The target is a DUF2835 family protein from a Gammaproteobacteria bacterium.

Target sequence: MRRYFFRLSITAPRLLAYYRGQASVVSAMSTSGQRVQFAADKLRMHARHDGVHGRFELQASDQGRFLALNRIGD

Starting minibinder: SNNKFYVIKDDKTGKKYFKYDPKELAKWAFELITLFAAGGASPELLKAIEDITDSDIWKYFTKKQKKEVKKIIKELKKELKEMAEAQ

Backbone model:
């Protein structure tokens, strides 16, 4: 299992822009200096009135498959 | 999404590929529109919602969803006009 830690600050208008296309990715820089890209629909469950904000943990399998996206703080 | 694989790639290696069901994408866009509109009007939000109505996924919105989004756009425009007039 692989874990990536990063901060997101995505406004509501910008989050909606991800949903216009058939292929949408979020790009985040992990605290370990790696760029992590994942499907934007994974942000939907973390959305608030002002978008998606906070610190996150992304869990992936050793084969690079999505397992979980967890909000871990502000 | 029940039957989809989502693949995480380290972009230092350069390749990534994602596939979406457009009906699910439209459903999720609709849910986000209703959530964000409840948070208050802004010109940026209004434009983002209008861009959805001009996008390829709009044809996957149901008739009821399209009617509700058009109502939301009208309400946001009214709110923005009232805010501008209060200055």
């Amino acid at each position: 299992m692989r874990r990536y830690f990063f901060r997101l600050s995505i406004t509501a208008p910008r989050l909606l822009a991800y949903y216009r296309g058939q292929a949408s990715v979020v790009s985040a820089m992990s605290t370990s200096g790696q760029r992590v890209q994942f499907a934007a629909d994974k942000l939907r469950m973390h959305a608030r009135h002002d978008g998606v904000h906070g610190r996150f943990e992304l869990q992936a399998s050793d084969q690079g498959r999505f397992l979980a996206l967890n909000r871990i703080g502000d | 999404s029940n039957n989809k694989f989502y693949v995480i790639k380290d972009d230092k290696t350069g390749k990534k590929y994602f596939k979406y069901d457009p009906k699910e994408l439209a459903k999720w866009a609709f849910e986000l529109i209703t959530l964000f509109a409840a948070g208050g009007a802004s010109p940026e939000l209004l434009k983002a919602i209008e861009d959805i109505t001009d996008s390829d996924i709009w044809k996957y919105f149901t008739k009821k969803q399209k009617k509700e989004v058009k109502k939301i756009i009208k309400e946001l425009k009214k709110e923005l006009k009232e805010m501008a007039e209060a200055q």

All structures and outcomes here are computed, so "better" and "worse" reflect predictions and not measured affinities.

## Variant 1: D11E

Carrying D11E, the binder is predicted to bind like the starting design, which serves as the template until something beats it. Binder Asp11 sits in a loop with no steady hold on the target, and glutamate finds none either. The same charge on a slightly longer arm seems to matter little, and the template stands.

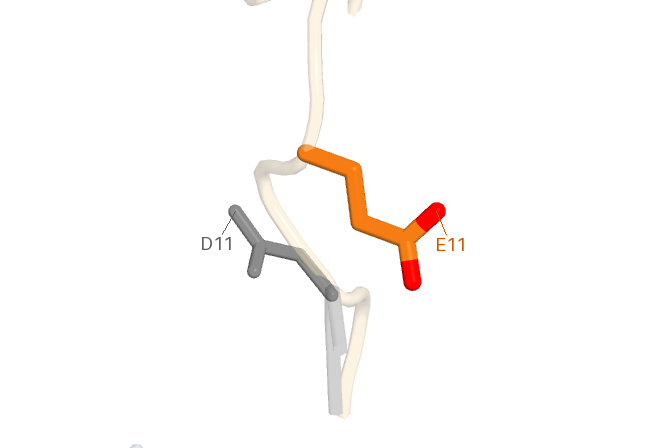
D11E, with the old binder laid onto the new pose, old side chain gray and new orange; target residues, blue in these close-ups, are too distant to appear. These views use one predicted model apiece and draw its polar contacts as dashes; some don't hold up in repeat predictions, and the text doesn't count them.

## Variant 2: E31Q/L35Y

E31Q/L35Y greatly weakens predicted binding. Both positions lie on the binder's first helix. Neutralizing Glu31 removes its salt bridge to target Arg44. Tyr35 keeps the leucine's contact with target Arg48 and gains packing and a backbone hydrogen bond at His49, but gives up Ala47. Either the missing charge or the bulkier ring could be responsible, and neither is kept.

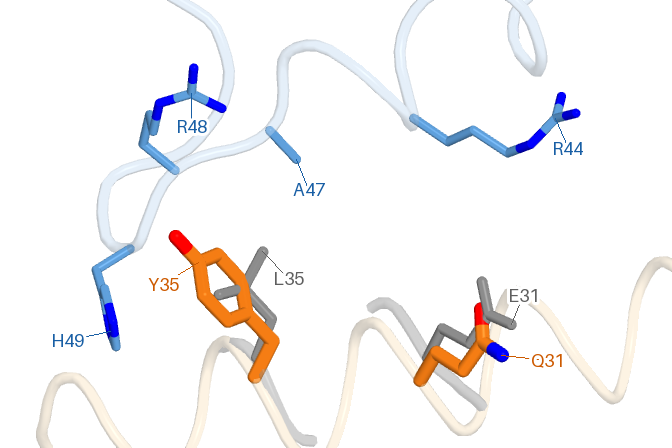
E31Q/L35Y beside target Arg44, Ala47, Arg48 and His49.

## Variant 3: G39Q/D51W

G39Q/D51W is a large predicted loss for binding. On the binder's first helix, Gly39 only grazes target His49, whereas glutamine rests against it and forms a hydrogen bond. On the second helix, Trp51 lies against target Arg20 where aspartate made a salt bridge. The new contacts may not repay the lost charge pair, but the two effects cannot be separated. The template stays.

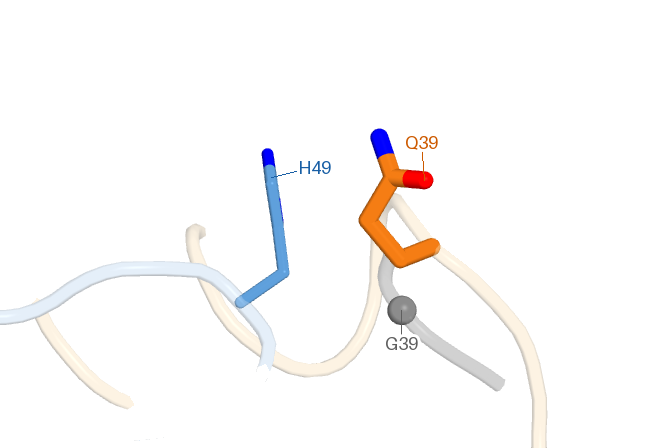
G39Q next to target His49.

## Variant 4: K12Q/L45A

For K12Q/L45A, the computed call is that binding is sharply down. Binder loop residue 12 goes from no steady contact to brushing target Arg65. Leu45, on the second helix, lightly touches target Pro13 and Leu16, and alanine reaches only Pro13. Farther off, binder Ile8 and Phe18 both lose target Phe38. Leu45 may support the binder's own packing, though this pair cannot establish that. Both substitutions are dropped.

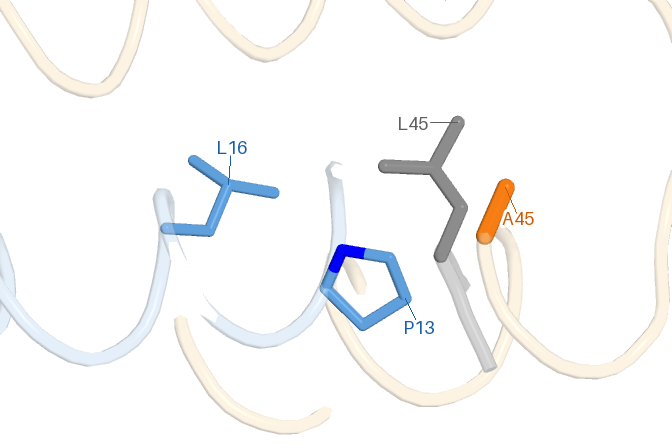
L45A with target Pro13 and Leu16.

## Variant 5: L32I/I49L

With L32I/I49L, the binder is expected to bind far worse than the template. Leu32, on the first helix, nestles against target Leu15 and Tyr19. Isoleucine keeps both and adds Leu16 and Arg44, while second-helix position 49 skims target Leu16 as before. Binder Phe36, however, loses target Ala47. Since both swaps preserve size and hydrophobicity, shape is the likely issue. Neither is retained.

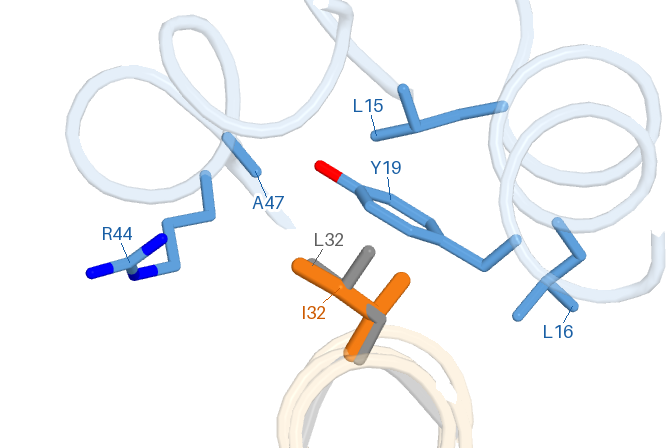
L32I among target Leu15, Leu16, Tyr19, Arg44 and Ala47.

## Variant 6: L25P/F36N

L25P/F36N severely weakens binding in the model. Binder Phe36 fills a pocket formed by target Ala12, Leu15, Leu16, Ala47, Arg48, His49 and Gly51, and the small, polar asparagine retains only His49. Earlier in the same helix, Pro25 keeps the leucine's contact with target Gln22 but loses Tyr19. Emptying the pocket is a plausible cause, although proline may also disturb the helix. The template is unchanged.

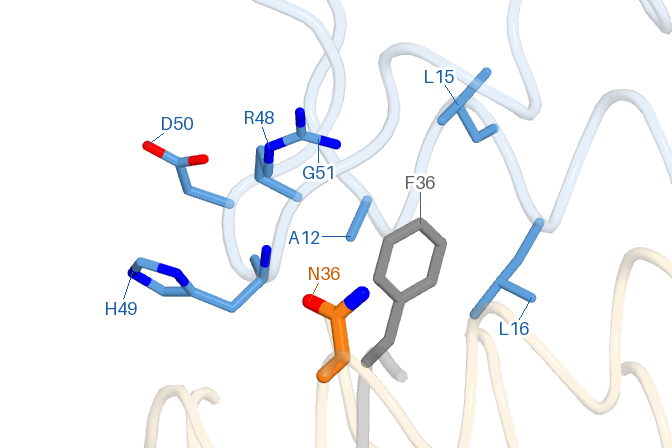
F36N amid target Ala12, Leu15, Leu16, Arg48, His49 and Gly51.

## Variant 7: L25M

L25M is predicted to be binding-neutral. Methionine, flexible and still hydrophobic, stays against target Tyr19 and lets go of Gln22. The Gln22 contact therefore looks dispensable for this first-helix position. With no gain, the template keeps Leu25.

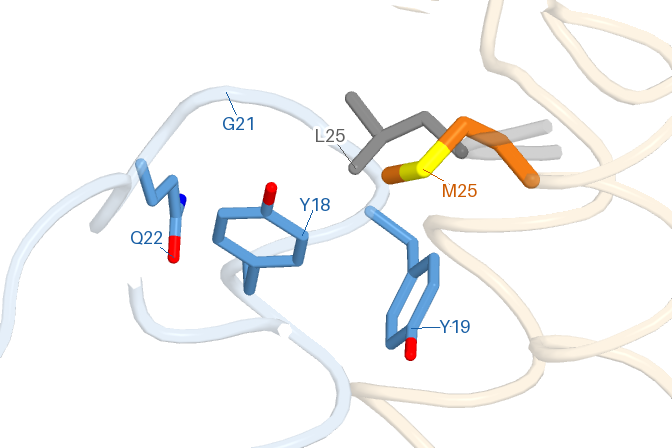
L25M near target Tyr18, Tyr19, Gly21 and Gln22.

## Variant 8: L45Y

The prediction for L45Y is that binding is far down. Where the second-helix leucine only grazed target Pro13 and Leu16, tyrosine presses against Ala12 and Pro13. Meanwhile binder Phe36 loses target Ala47 and Gly51, and binder Asp51 loses its salt bridge to target Arg20. The ring probably crowds the rim of the pocket and unseats better contacts, so leucine stays.

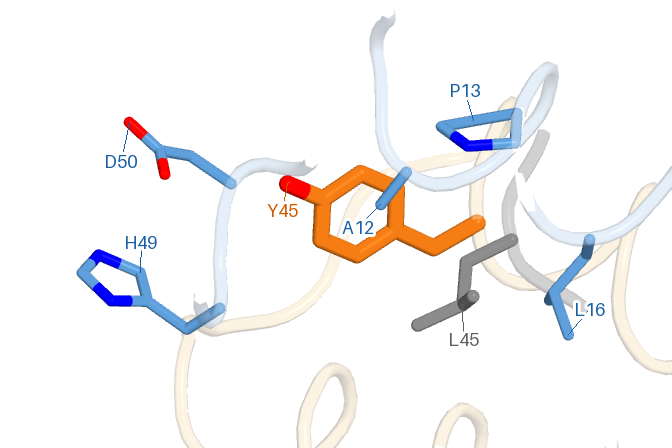
L45Y with target Ala12, Pro13, Leu16 and His49.

## Variant 9: L32I

Carrying L32I alone, the binder is predicted to bind far worse than the template. Isoleucine holds target Tyr19 but trades Leu15 for Leu16, and binder Phe36 again loses target Ala47. This substitution is thus enough to give a drop like that of variant 5, where the Leu15 contact survived. I suspect that branching at the beta carbon, close to the helix backbone, fits poorly here. It is set aside.

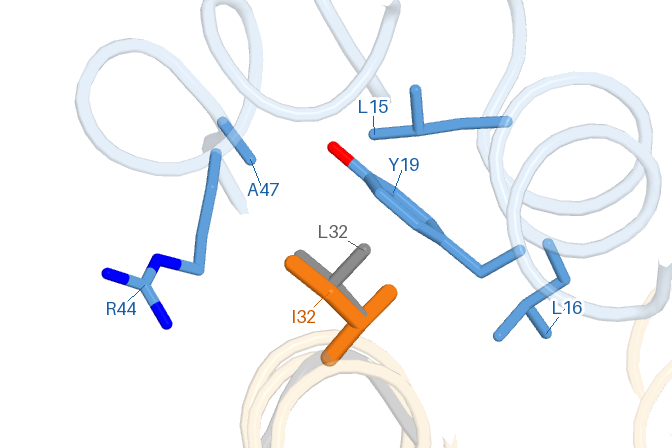
L32I on its own, with target Leu15, Leu16, Tyr19, Arg44 and Ala47.

## Variant 10: I52L

I52L leaves modelled binding essentially unchanged. On the binder's second helix, Ile52 leans on target Arg20, and leucine extends that contact to Leu16 and Tyr19. Binder Ile57 slips off target Arg20, which may offset the addition. This site tolerates either isomer, and the template keeps isoleucine.

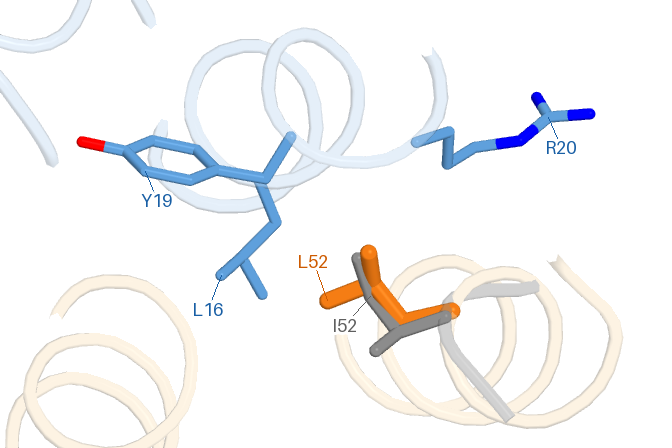
I52L beside target Leu16, Tyr19 and Arg20.

## Variant 11: D11S

D11S is neutral for predicted binding. The binder loop, previously unattached at this position, gains a backbone hydrogen bond to target Arg65, while binder Phe18 and Ile57 lose target Phe38 and Arg20, respectively. Taken with D11E, this suggests that neither the length nor the charge of residue 11 matters much. Aspartate remains.

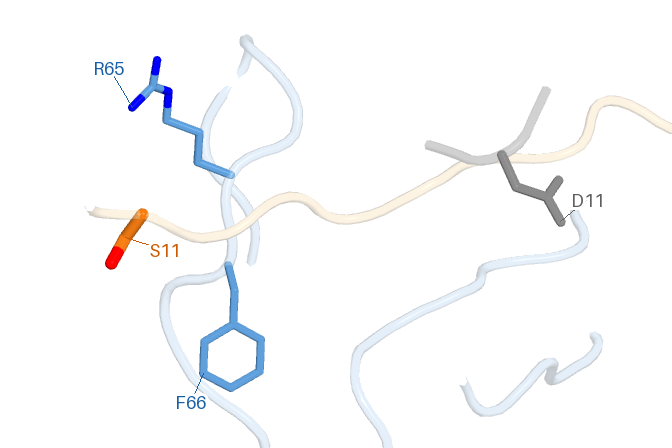
D11S near target Arg65 and Phe66, with the old binder laid onto the new pose.

## Variant 12: A38F

For A38F, the computed call is that binding is down. Ala38, on the binder's first helix, is only just within reach of target His49, and the much larger phenylalanine engages it no better. Binder Leu35 does pick up target His49, so the contacts offer no clear explanation for the decline. The template keeps alanine.

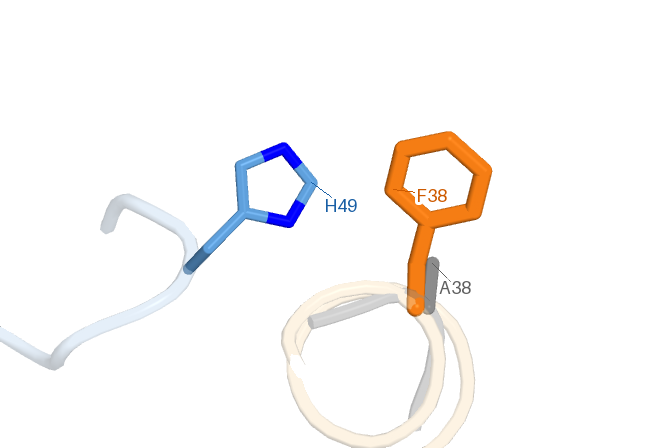
A38F next to target His49.

## Variant 13: I8L/L45A

With I8L/L45A, the binder is expected to bind much worse than the template. Binder loop residue Ile8 sits in a hydrophobic patch of target Phe38, Leu58 and Phe66, and leucine leaves all three for Gln37. Ala45 has no steady target contact, and binder Phe36 loses target Ala47, Arg48 and Gly51. Both variants containing L45A fare badly, but it never appears alone, so the blame stays unresolved. Neither substitution is kept.

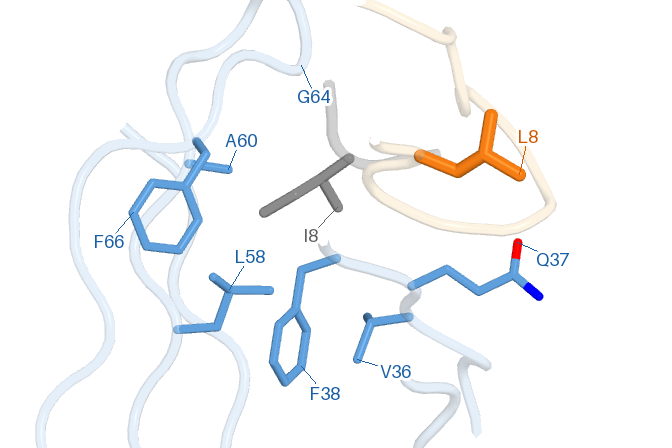
I8L with target Gln37, Phe38, Leu58 and Phe66.

## Variant 14: I49W

I49W strongly weakens predicted binding. Tryptophan turns the second-helix isoleucine's glancing contact with target Leu16 into a firm one, but binder Ile33 loses its own hold on that residue. The indole may be displacing a well-fitted neighbor or straining the packing between the binder's helices. Ile49 stays.

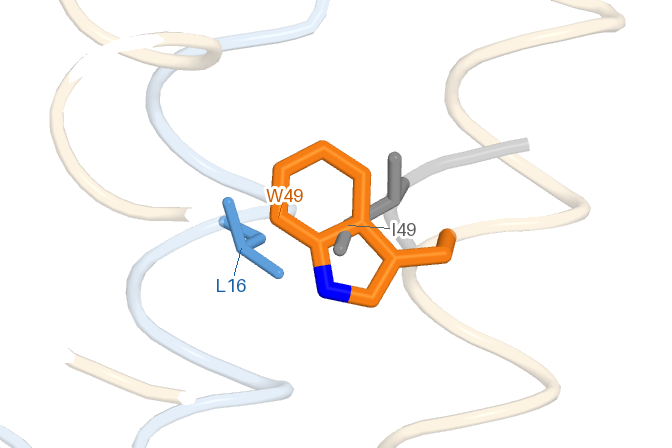
I49W against target Leu16.

## Variant 15: L32V

L32V is a large loss for binding in the model. Like the lone isoleucine substitution, valine keeps target Tyr19 and exchanges Leu15 for Leu16. Both replacements are beta-branched and less suited to a helix, which supports the idea that this position needs leucine's shape as well as its hydrophobicity. The template is retained.

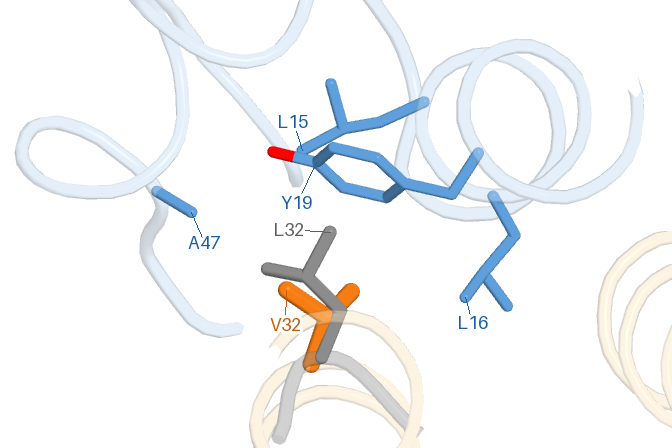
L32V among target Leu15, Leu16, Tyr19 and Ala47.

## Variant 16: L35E

The prediction for L35E is that binding is steeply down. The first-helix leucine covers target Ala47 and Arg48. Glutamate loses both and forms no salt bridge with the arginine. Binder positions 35 and 39 gain backbone hydrogen bonds to target His49, apparently a poor exchange for nonpolar packing. Tyrosine at 35 also lost Ala47, consistent with a preference for leucine, which remains.

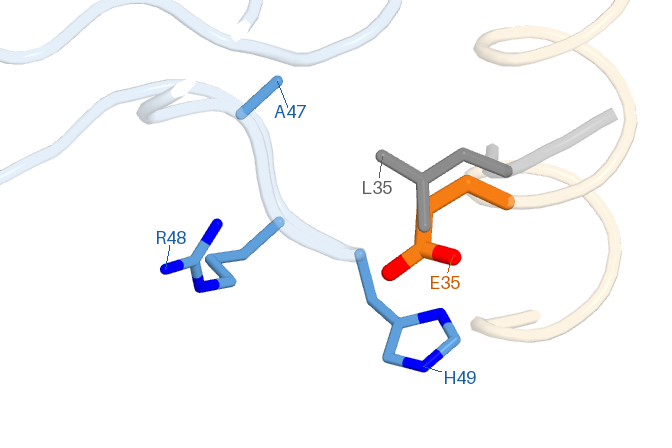
L35E beside target Ala47, Arg48 and His49.

## Variant 17: Y6R/F36L

Carrying Y6R/F36L, the binder is predicted to bind worse than the template. In the binder's first strand, Arg6 makes a main-chain hydrogen bond with target Gln37, where tyrosine had no steady contact. Leu36 reaches only Ala12 and His49 of the target pocket that phenylalanine filled. The drop is milder than with L25P/F36N, as might be expected for a residue that is still hydrophobic, but the partner substitutions differ. The pair is dropped.

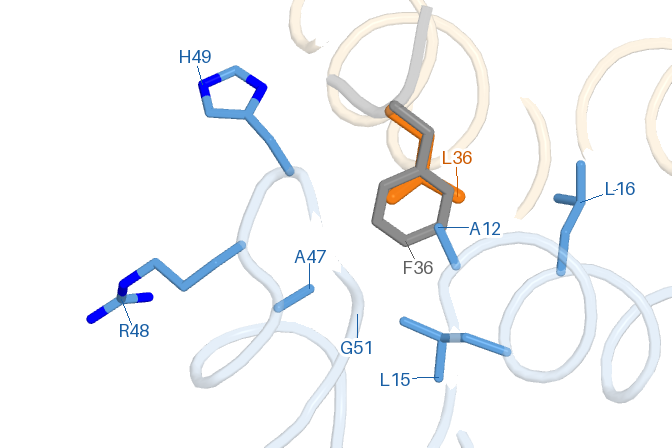
F36L amid target Ala12, Leu15, Leu16, Ala47, Arg48, His49 and Gly51.

## Variant 18: I8V/L25Q

I8V/L25Q strengthens predicted binding. In the binder loop, Val8 retains target Phe38, Leu58 and Phe66 and adds a main-chain hydrogen bond with Gln37. Valine keeps the beta branch that leucine lacked, and its smaller size may let the backbone approach more closely. On the first helix, Gln25 holds target Tyr19 and releases Gln22, as methionine did. Neither substitution can be credited alone, and both go into the new template.

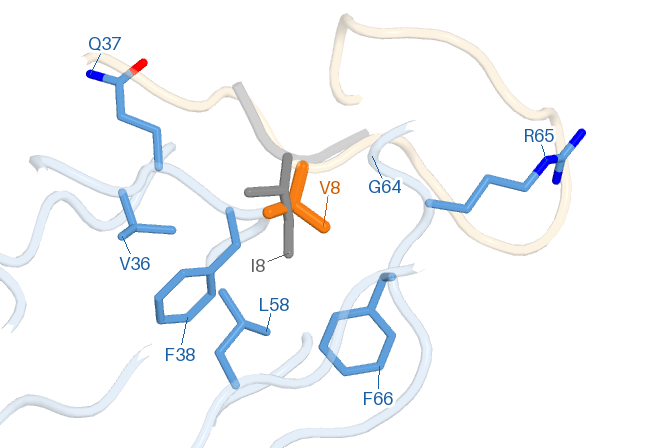
I8V with target Gln37, Phe38, Leu58 and Phe66.

## Variant 19: W28N

W28N is a predicted gain for binding over the I8V/L25Q template. On the binder's first helix, Trp28 lies against target Tyr19 and Arg44. Asparagine gives up Tyr19, stays against Arg44, and hydrogen-bonds to both Asp41 and Arg44. Binder Glu31 regains its salt bridge to target Arg44, binder Leu32 also reaches that arginine, and binder Ile57 makes a main-chain hydrogen bond with target Arg20. A small amide seems to suit this charged spot better than a bulky ring, and it is carried forward.

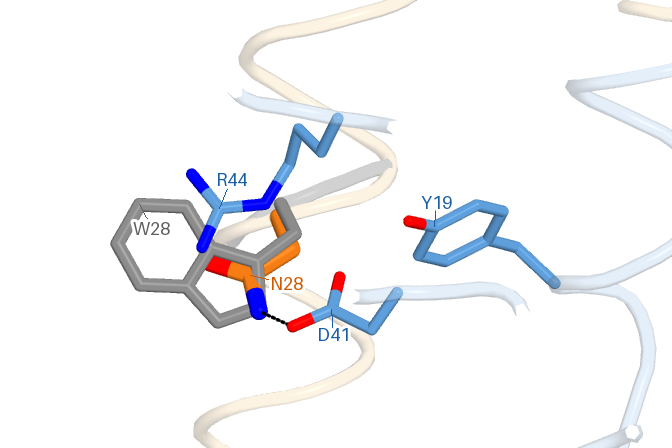
W28N with target Tyr19, Asp41 and Arg44.

## What the predictions favor

The best design carries I8V/L25Q/W28N. It is predicted to bind better than the start, with a confidently modelled interface.

Final sequence: SNNKFYVVKDDKTGKKYFKYDPKEQAKNAFELITLFAAGGASPELLKAIEDITDSDIWKYFTKKQKKEVKKIIKELKKELKEMAEAQ

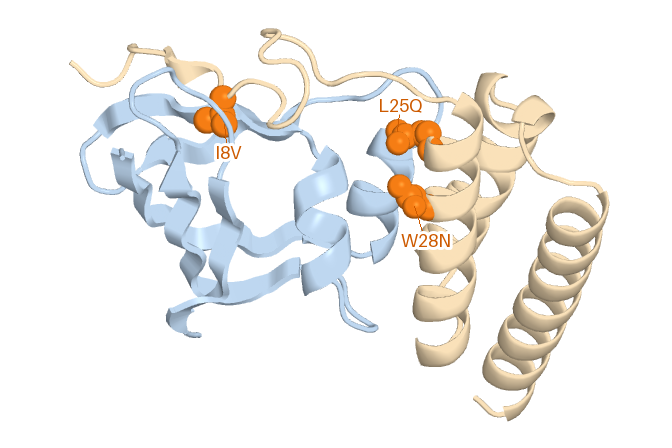
The final complex, target pale blue and binder pale orange, with side chains that differ from the start as orange spheres.

The predictions favor a closely fitted hydrophobic center on the binder's first helix: an aromatic Phe36 in the pocket between target Leu15, Leu16 and the 47–51 stretch, Leu32 against target Leu15, Leu16 and Tyr19, and Leu35 over target Ala47 and Arg48. Beside this center they favor polar partners, with binder Asn28 meeting target Asp41 and Arg44, and binder Glu31 pairing with that arginine. Binder Asp51, Ile52, Ser55 and Ile57 gather around target Arg20.

At the other end, the binder's main chain at Lys4, Tyr6 and Val8 pairs with target Arg35 and Gln37. A compact, beta-branched residue appears to suit position 8, which finishes against target Ala60 and Phe66. Binder positions 11, 25 and 52 tolerate some variation.

The models argue against beta branching at binder position 32, a negative charge at 35, and large aromatics at 38, 45 or 49. Shrinking residue 36 or 45 also looks unfavorable, though those changes appear only in pairs. Extra contacts are a poor guide here, since several variants that add them while loosening the hydrophobic center are predicted to bind much worse.